# Shaping a minibinder against hemerythrin

Our target is a bacterial hemerythrin, from a family of proteins that bind oxygen at a pair of iron atoms. The site is a largely helical surface, together with a neighboring loop and the target's N-terminus.

Here is the target: MKKIEWTPSLAVGIDSIDKQHQELFRRIGDLLDACNEGHGQEAISEVLRFLENYVADHFGNEEKLMEKYQYPDTMFHKGQHVAFIDKFTELKTKLEANGPSVPLVVGINIHVVKWLNDHILRVDRLLGRFLQEKGVS

And here is the starting binder, 76 residues long: MTSKEFLEIAMFRTLDLLRKQLQGKSEEEREEIIEEAEEEFEENAFEYLDEGDAEDVIFAFREYLEEIREEFERMQ

A model of the two together, with the target as the first chain:
Amino acid sequence: MKKIEWTPSLAVGIDSIDKQHQELFRRIGDLLDACNEGHGQEAISEVLRFLENYVADHFGNEEKLMEKYQYPDTMFHKGQHVAFIDKFTELKTKLEANGPSVPLVVGINIHVVKWLNDHILRVDRLLGRFLQEKGVS
Amino acid sequence: MTSKEFLEIAMFRTLDLLRKQLQGKSEEEREEIIEEAEEEFEENAFEYLDEGDAEDVIFAFREYLEEIREEFERMQ
């Protein structure tokens, strides 16, 4: 079965961003595996907290680069980050309130992983191309 | 990856989750869990795919769910 993981085809060409994307996929995989394997709510909440913090740090890194280099599409890109954080917070709140249920885990598999893949391919690659033109590696 | 391919991966993750969560459950409990998963997955399929692709993925999912039902019936 094909696994959801970072591959070189997702590279955006900026070392710090590509490294963080690799770690995001790993942490999302850990969350999904903990949910699928029936780990206790405390263990799942710990994985979720680490993922949440890492997502915030990653978006912060991208936003700092956008500001530093005056990326023209900054407002659109930040809007995408806000939308994800809102959705992630909703899923986190439900998981913490009710624990992992089949409907919630199905939603995480579809909404979190698909969003990240689409964001990298459509939005982060444009940023990466822009930064490369500015000499960032 | 196309949206259809992504939903197919999510389908197999869902089936794996169901096999684990159905262990030790009564027939009534298993059916409740399966029905909840089916409803959620089908709603997402129609949200993310056009009608034809959604129907294809949902058909495959339902066939796998029937295999799971039969598997757990044989354990009784």

Every structure and binding effect I describe is computed; none comes from measurement. The binder meets the site with helices 1 and 2. Each trial mutates the best design so far, which I call the template.

## Helix 1 and its neighbor on helix 2

Trial 1 pairs K20N with E40Y. Binder K20 grazes target N36 and E37, while E40, on helix 2, rests against target P103 and V106. Predicted affinity improves, and both mutations enter the template. N20 hydrogen-bonds to the backbone of target N36, and Y40 keeps the glutamate's partners. Either mutation could be responsible.

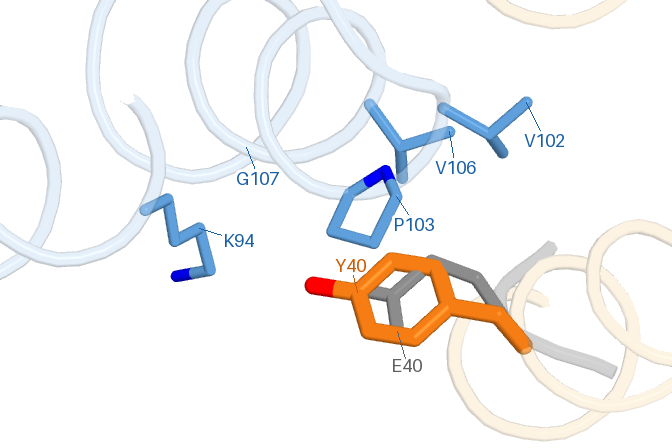
E40Y near target P103 and V106, with the old side chain gray, the new one orange and target residues blue. These views use one predicted model apiece and draw its polar contacts as dashes; the discussion ignores those that don't recur across predictions.

Trial 2 is Q21W, replacing a helix 1 glutamine that hydrogen-bonds to the backbone of target P100. Following this mutation, the complex is predicted to be less stable. The variant cannot be placed reliably, so I can only suggest that tryptophan is awkwardly large beside this loop.

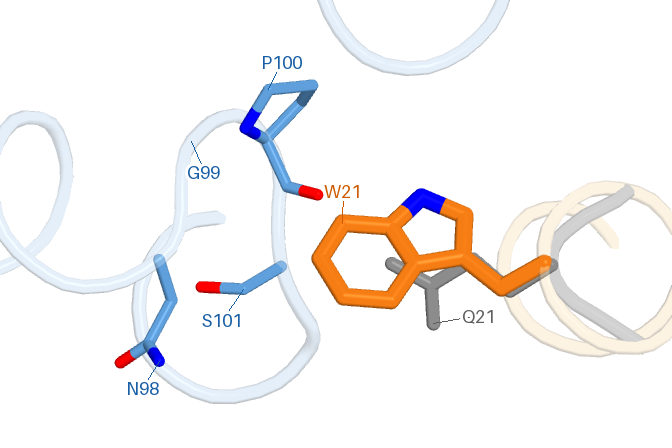
Q21W laid onto the template's pose, near target G99, P100 and S101.

Trial 3 combines F6Q with Q21W. Binder F6 lies against target V113, K114 and N117, and Q21 bonds to the backbone of target P100. Introducing the pair decreases predicted affinity. No dependable pose emerges, and since Q21W loses alone, we cannot blame F6Q.

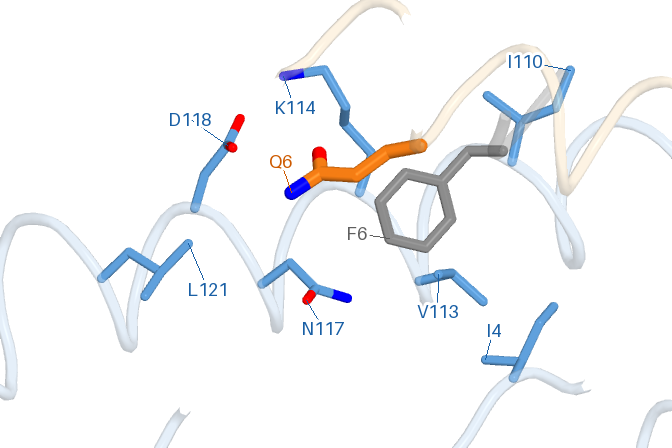
F6Q beside target V113, K114 and N117.

Trial 4, I9D, replaces an isoleucine nestled against target K2, K3 and I4. I'd call it a predicted loser for binding. D9 still touches target I4 and hydrogen-bonds to target N109, but in this setting that may not repay the lost packing and the cost of drawing a charge out of water.

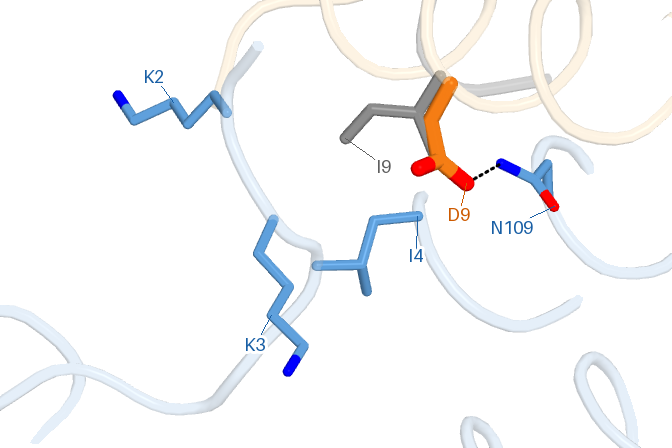
I9D among target K2, K3, I4 and N109.

Trial 5 makes L17H and Q21E. Binder L17 sits against target S101, V102 and V105, next to Q21 and its bond to target P100. Judged against the template, the predicted hold is far looser. The geometry is uncertain; perhaps a polar ring and a new charge sit poorly near those valines.

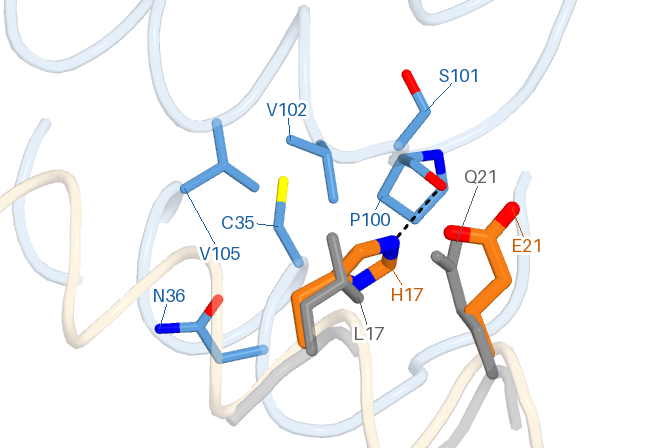
L17H and Q21E near target P100, S101, V102 and V105.

Trial 6 is R13Y. The arginine touches target L32 and V105, hydrogen-bonds to target L32 and N36, and forms a salt bridge with target D33. Predicted affinity is roughly retained, and the template stays. Tyrosine keeps the L32 packing and the backbone bond to N36, which suggests the salt bridge is dispensable.

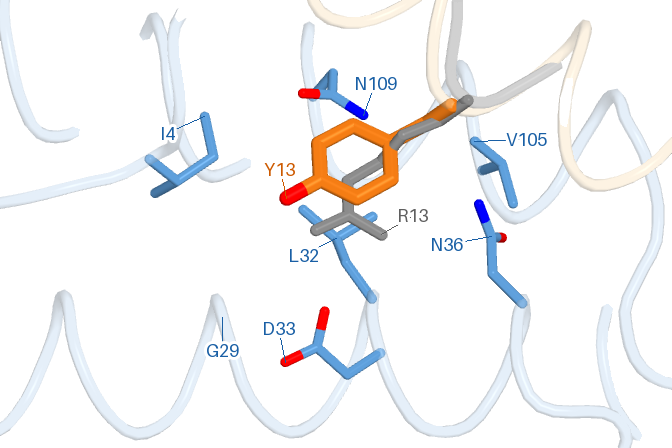
R13Y beside target L32, D33 and N36.

## From the target's N-terminus to P103 and V106

Trial 7 brings together F6Q, I9D and Y40A. Binder F6 contacts target V113, K114 and N117; I9 contacts target K2 through I4; and Y40 covers target P103 and V106. Following these mutations, the modelled complex is more stable, and all three are carried forward.

The binder shifts. Q6 leans on target K114, D9 forms a salt bridge with target K2, and A40 keeps the tyrosine's partners. Binder R13 leaves target L32 and D33 for N109. Remember that I9D lost alone: plausibly, smaller neighbors permit a pose where its charge finds a partner.

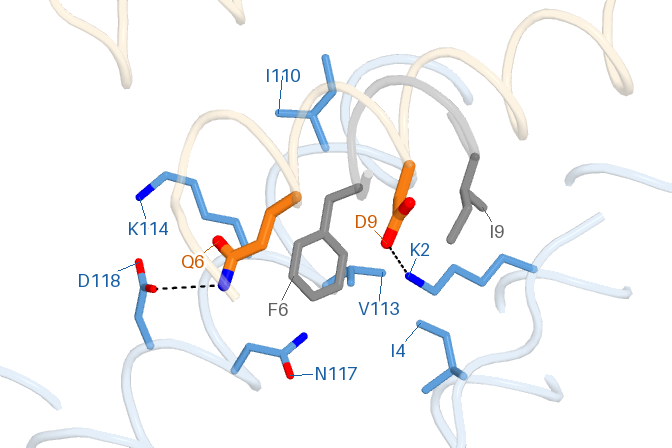
F6Q and I9D near target K2, I4 and K114.

Trial 8, A40Y, restores tyrosine where alanine meets target P103 and V106. Introducing it sharply decreases predicted affinity and leaves no trustworthy pose. So alanine matters in this template. Tyrosine was acceptable alongside binder F6 and I9, and I infer that the shifted arrangement has less room for it.

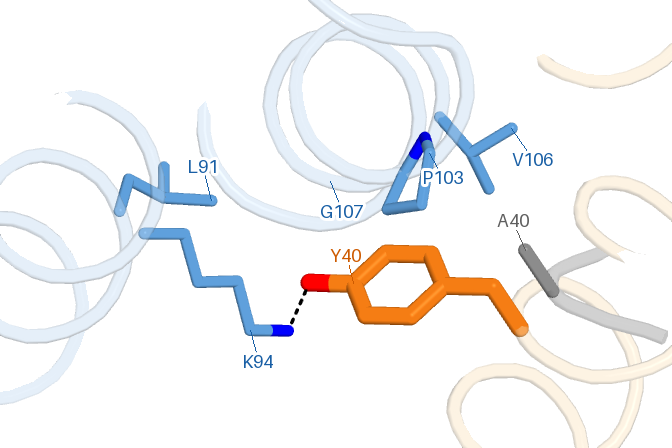
A40Y beside target P103, V106 and G107.

Trial 9 is R13E. The arginine now lies against target I4 and N109 and hydrogen-bonds to the latter's backbone. I'd call this a heavy loser for predicted binding. No placement is convincing. Since tyrosine was tolerated earlier, the trouble may be negative charge or lost bulk, more than a strict need for arginine.

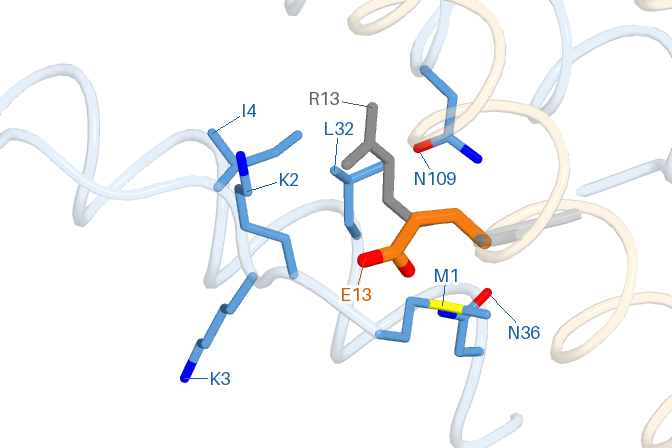
R13E near target I4, L32 and N109.

## Around target I110 and along helix 2

Trial 10 combines L7P and N44D. Both original residues touch target I110, and N44 also contacts and hydrogen-bonds to target H111. Against the template, the expected hold is much looser, with no reliable structure to inspect. Proline may disrupt helix 1, and aspartate cannot donate a hydrogen bond as asparagine can, but we cannot separate these effects.

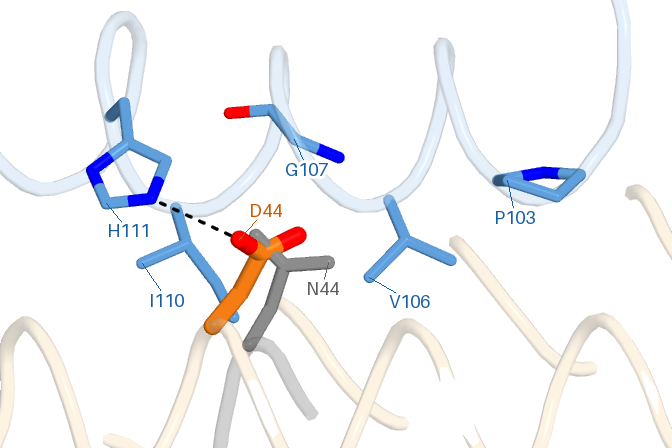
N44D beside target I110 and H111.

Trial 11, E36Q, removes the charge from a helix 2 residue resting on target P103. Affinity is predicted to stay about level, so we keep E36. Glutamine makes the same contact, suggesting that charge matters little here.

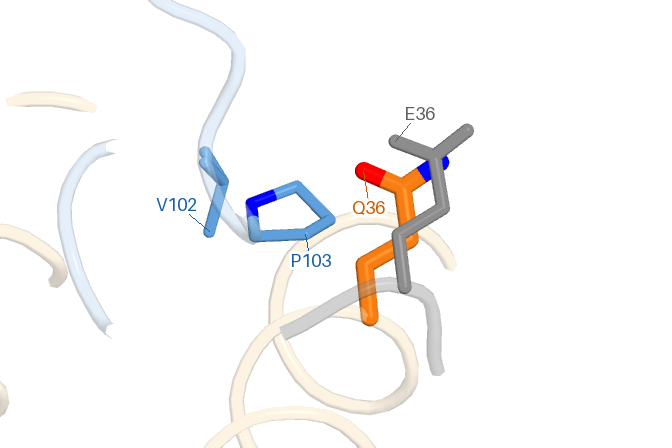
E36Q next to target V102 and P103.

## The two ends of helix 1

Trial 12 is S3D, at a serine that only brushes target K114. Following the mutation, the complex is predicted to be more stable, and D3 joins the template. It forms a salt bridge with that lysine, which apparently outweighs having target D118's negative charge nearby. Binder Q6 also gains a hydrogen bond to target N117, and R13 regains contact with target L32.

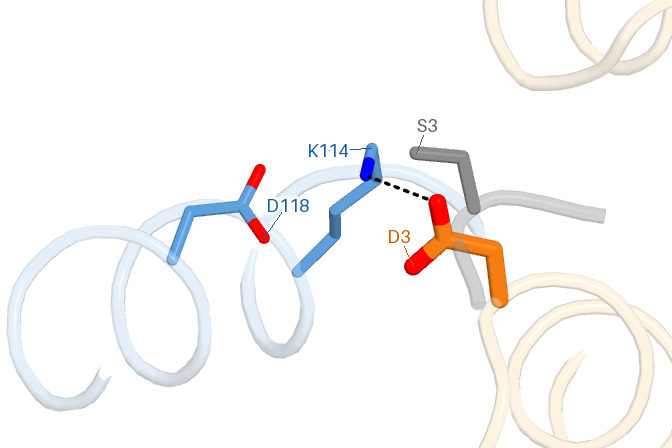
S3D near target K114 and D118.

Trial 13 tries Q21W on this template, where the glutamine rests against target V102. Introducing it decreases computed affinity. Tryptophan reaches target S101, V102 and V105, while binder R13 trades target L32 for K2 and I4. The wider local contact does not explain the loss; perhaps the ring unsettles the helix elsewhere.

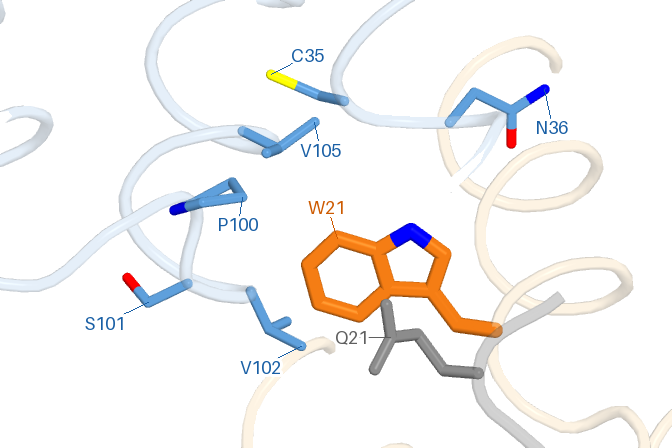
Q21W beside target S101, V102 and V105.

Trial 14 pairs Q21W, again at target V102, with M75Q, at a helix 3 position lacking any lasting target contact. I'd call the pair a loser in predicted binding. W21 has the same partners as before, and Q75 stays unengaged. Binder R13 rearranges and T14 loses its hydrogen bond to target N109, again suggesting a disturbance along helix 1.

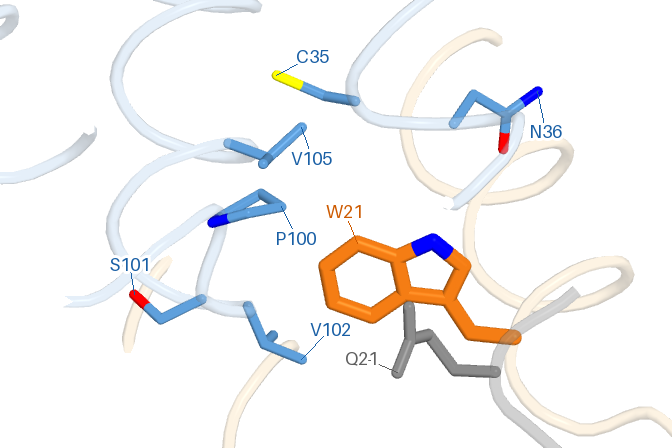
Q21W with target C35, N36, V102 and V105.

Trial 15 couples Q21W with N44H, changing the glutamine on target V102 and the asparagine on target I110 and H111. Compared with the template, the modelled hold is looser. W21 adds a hydrogen bond to the backbone of target C35, while H44 touches target G107 and I110 but loses H111. The tryptophan alone could account for the decline.

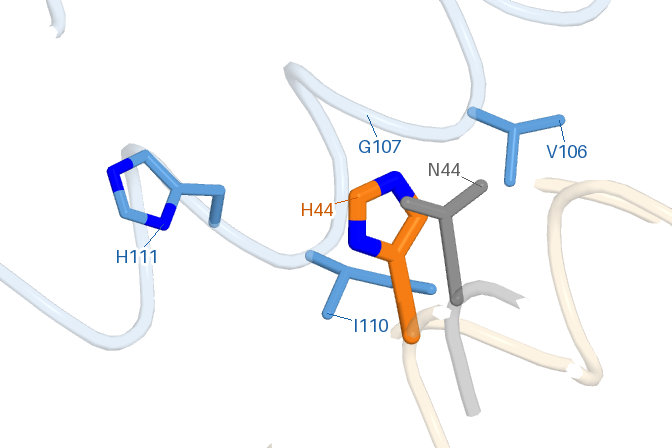
N44H near target G107, I110 and H111.

## Across the binding face

Trial 16 makes F12Y, L17R and Y48Q. Binder F12 has no consistent partner, L17 touches target N36 and V105, and Y48 lies on target K114. Predicted affinity falls far below the template's. Y12 reaches target K2, R17 meets target L32 and N36, and Q48 touches target I110 and K114 while hydrogen-bonding to H111. Position 17 has left target V105, and binder N20 loses its bond to target N36. Those losses may matter, though no mutation is isolated.

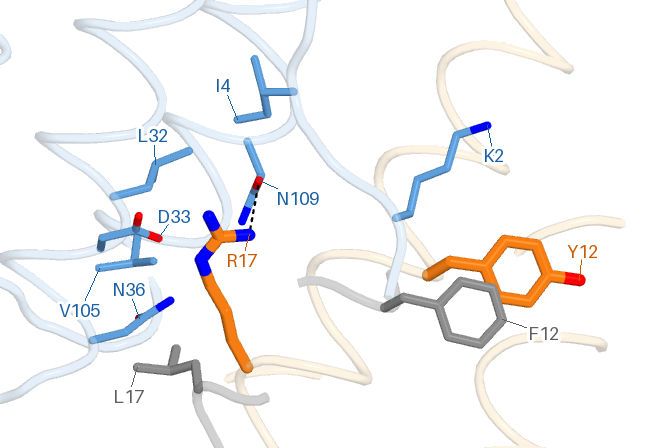
L17R and F12Y near target K2, L32, N36 and V105.

Trial 17 combines T14V, N44H and E63K. Binder T14 hydrogen-bonds to target N109, N44 engages target I110 and H111, and E63, on helix 3, makes no persistent contact. Following these mutations, predicted stability is about equal, and the template stands. V14 meets target V106, H44 preserves the asparagine's contacts, hydrogen bond included, and K63 stays unengaged. New nonpolar packing may offset the bond lost at position 14.

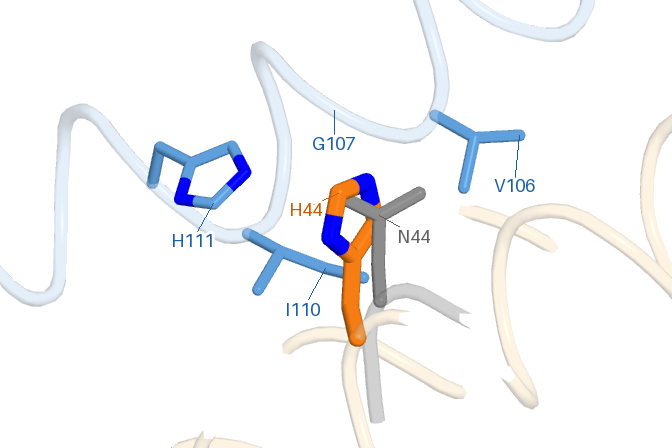
N44H among target V106, I110 and H111.

Trial 18 makes L7I, F12M and E47D. Binder L7 rests on target I110, F12 has no regular partner, and E47 skims target H111. I'd call the set neutral for predicted binding, and it is not kept. I7 eases away from target I110, D47 settles against target H111, and M12 remains unengaged, so small effects may cancel.

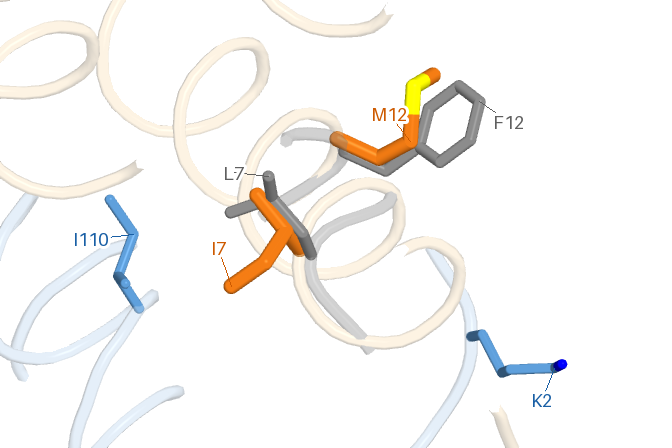
L7I and F12M with target K2 and I110.

## The whole interface

The best design comes from trial 12. It carries S3D, F6Q, I9D, K20N and E40A relative to the start, and is predicted to bind far better, with a confidently modelled interface.

Here is its sequence: MTDKEQLEDAMFRTLDLLRNQLQGKSEEEREEIIEEAEEAFEENAFEYLDEGDAEDVIFAFREYLEEIREEFERMQ

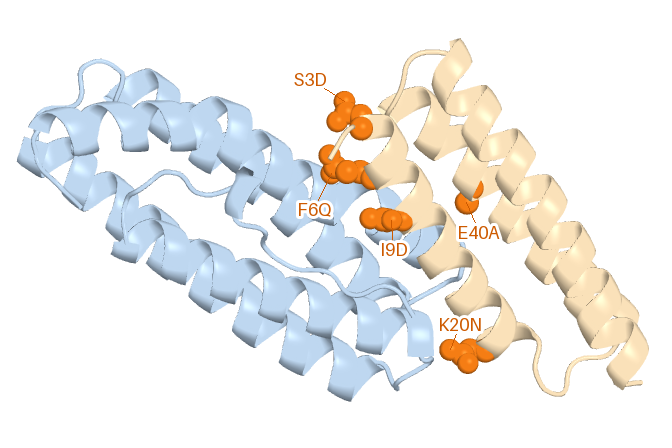
The final complex, with the target pale blue, the binder pale orange and side chains that differ from the start as orange spheres.

So what does this target want? The predictions favor a nonpolar center, with binder L7, A10 and F41 around target I110, and L17 on target V105. They favor aspartate at position 3, facing target K114. Aspartate at 9, facing target K2, is favored in the company of glutamine at 6 and a small alanine at 40, against target P103 and V106.

Around that center, the favored design hydrogen-bonds through R13 and T14 to target N109, through N20 to target N36, and through N44 to target H111, although valine at 14 and histidine at 44 are tolerated in combination.

The predictions argue against tryptophan at 21, glutamate at 13, and tyrosine at 40 once Q6 and D9 are present. Less certainly, because these came with other mutations, they also disfavor proline at 7, aspartate at 44, and polar or charged replacements for L17.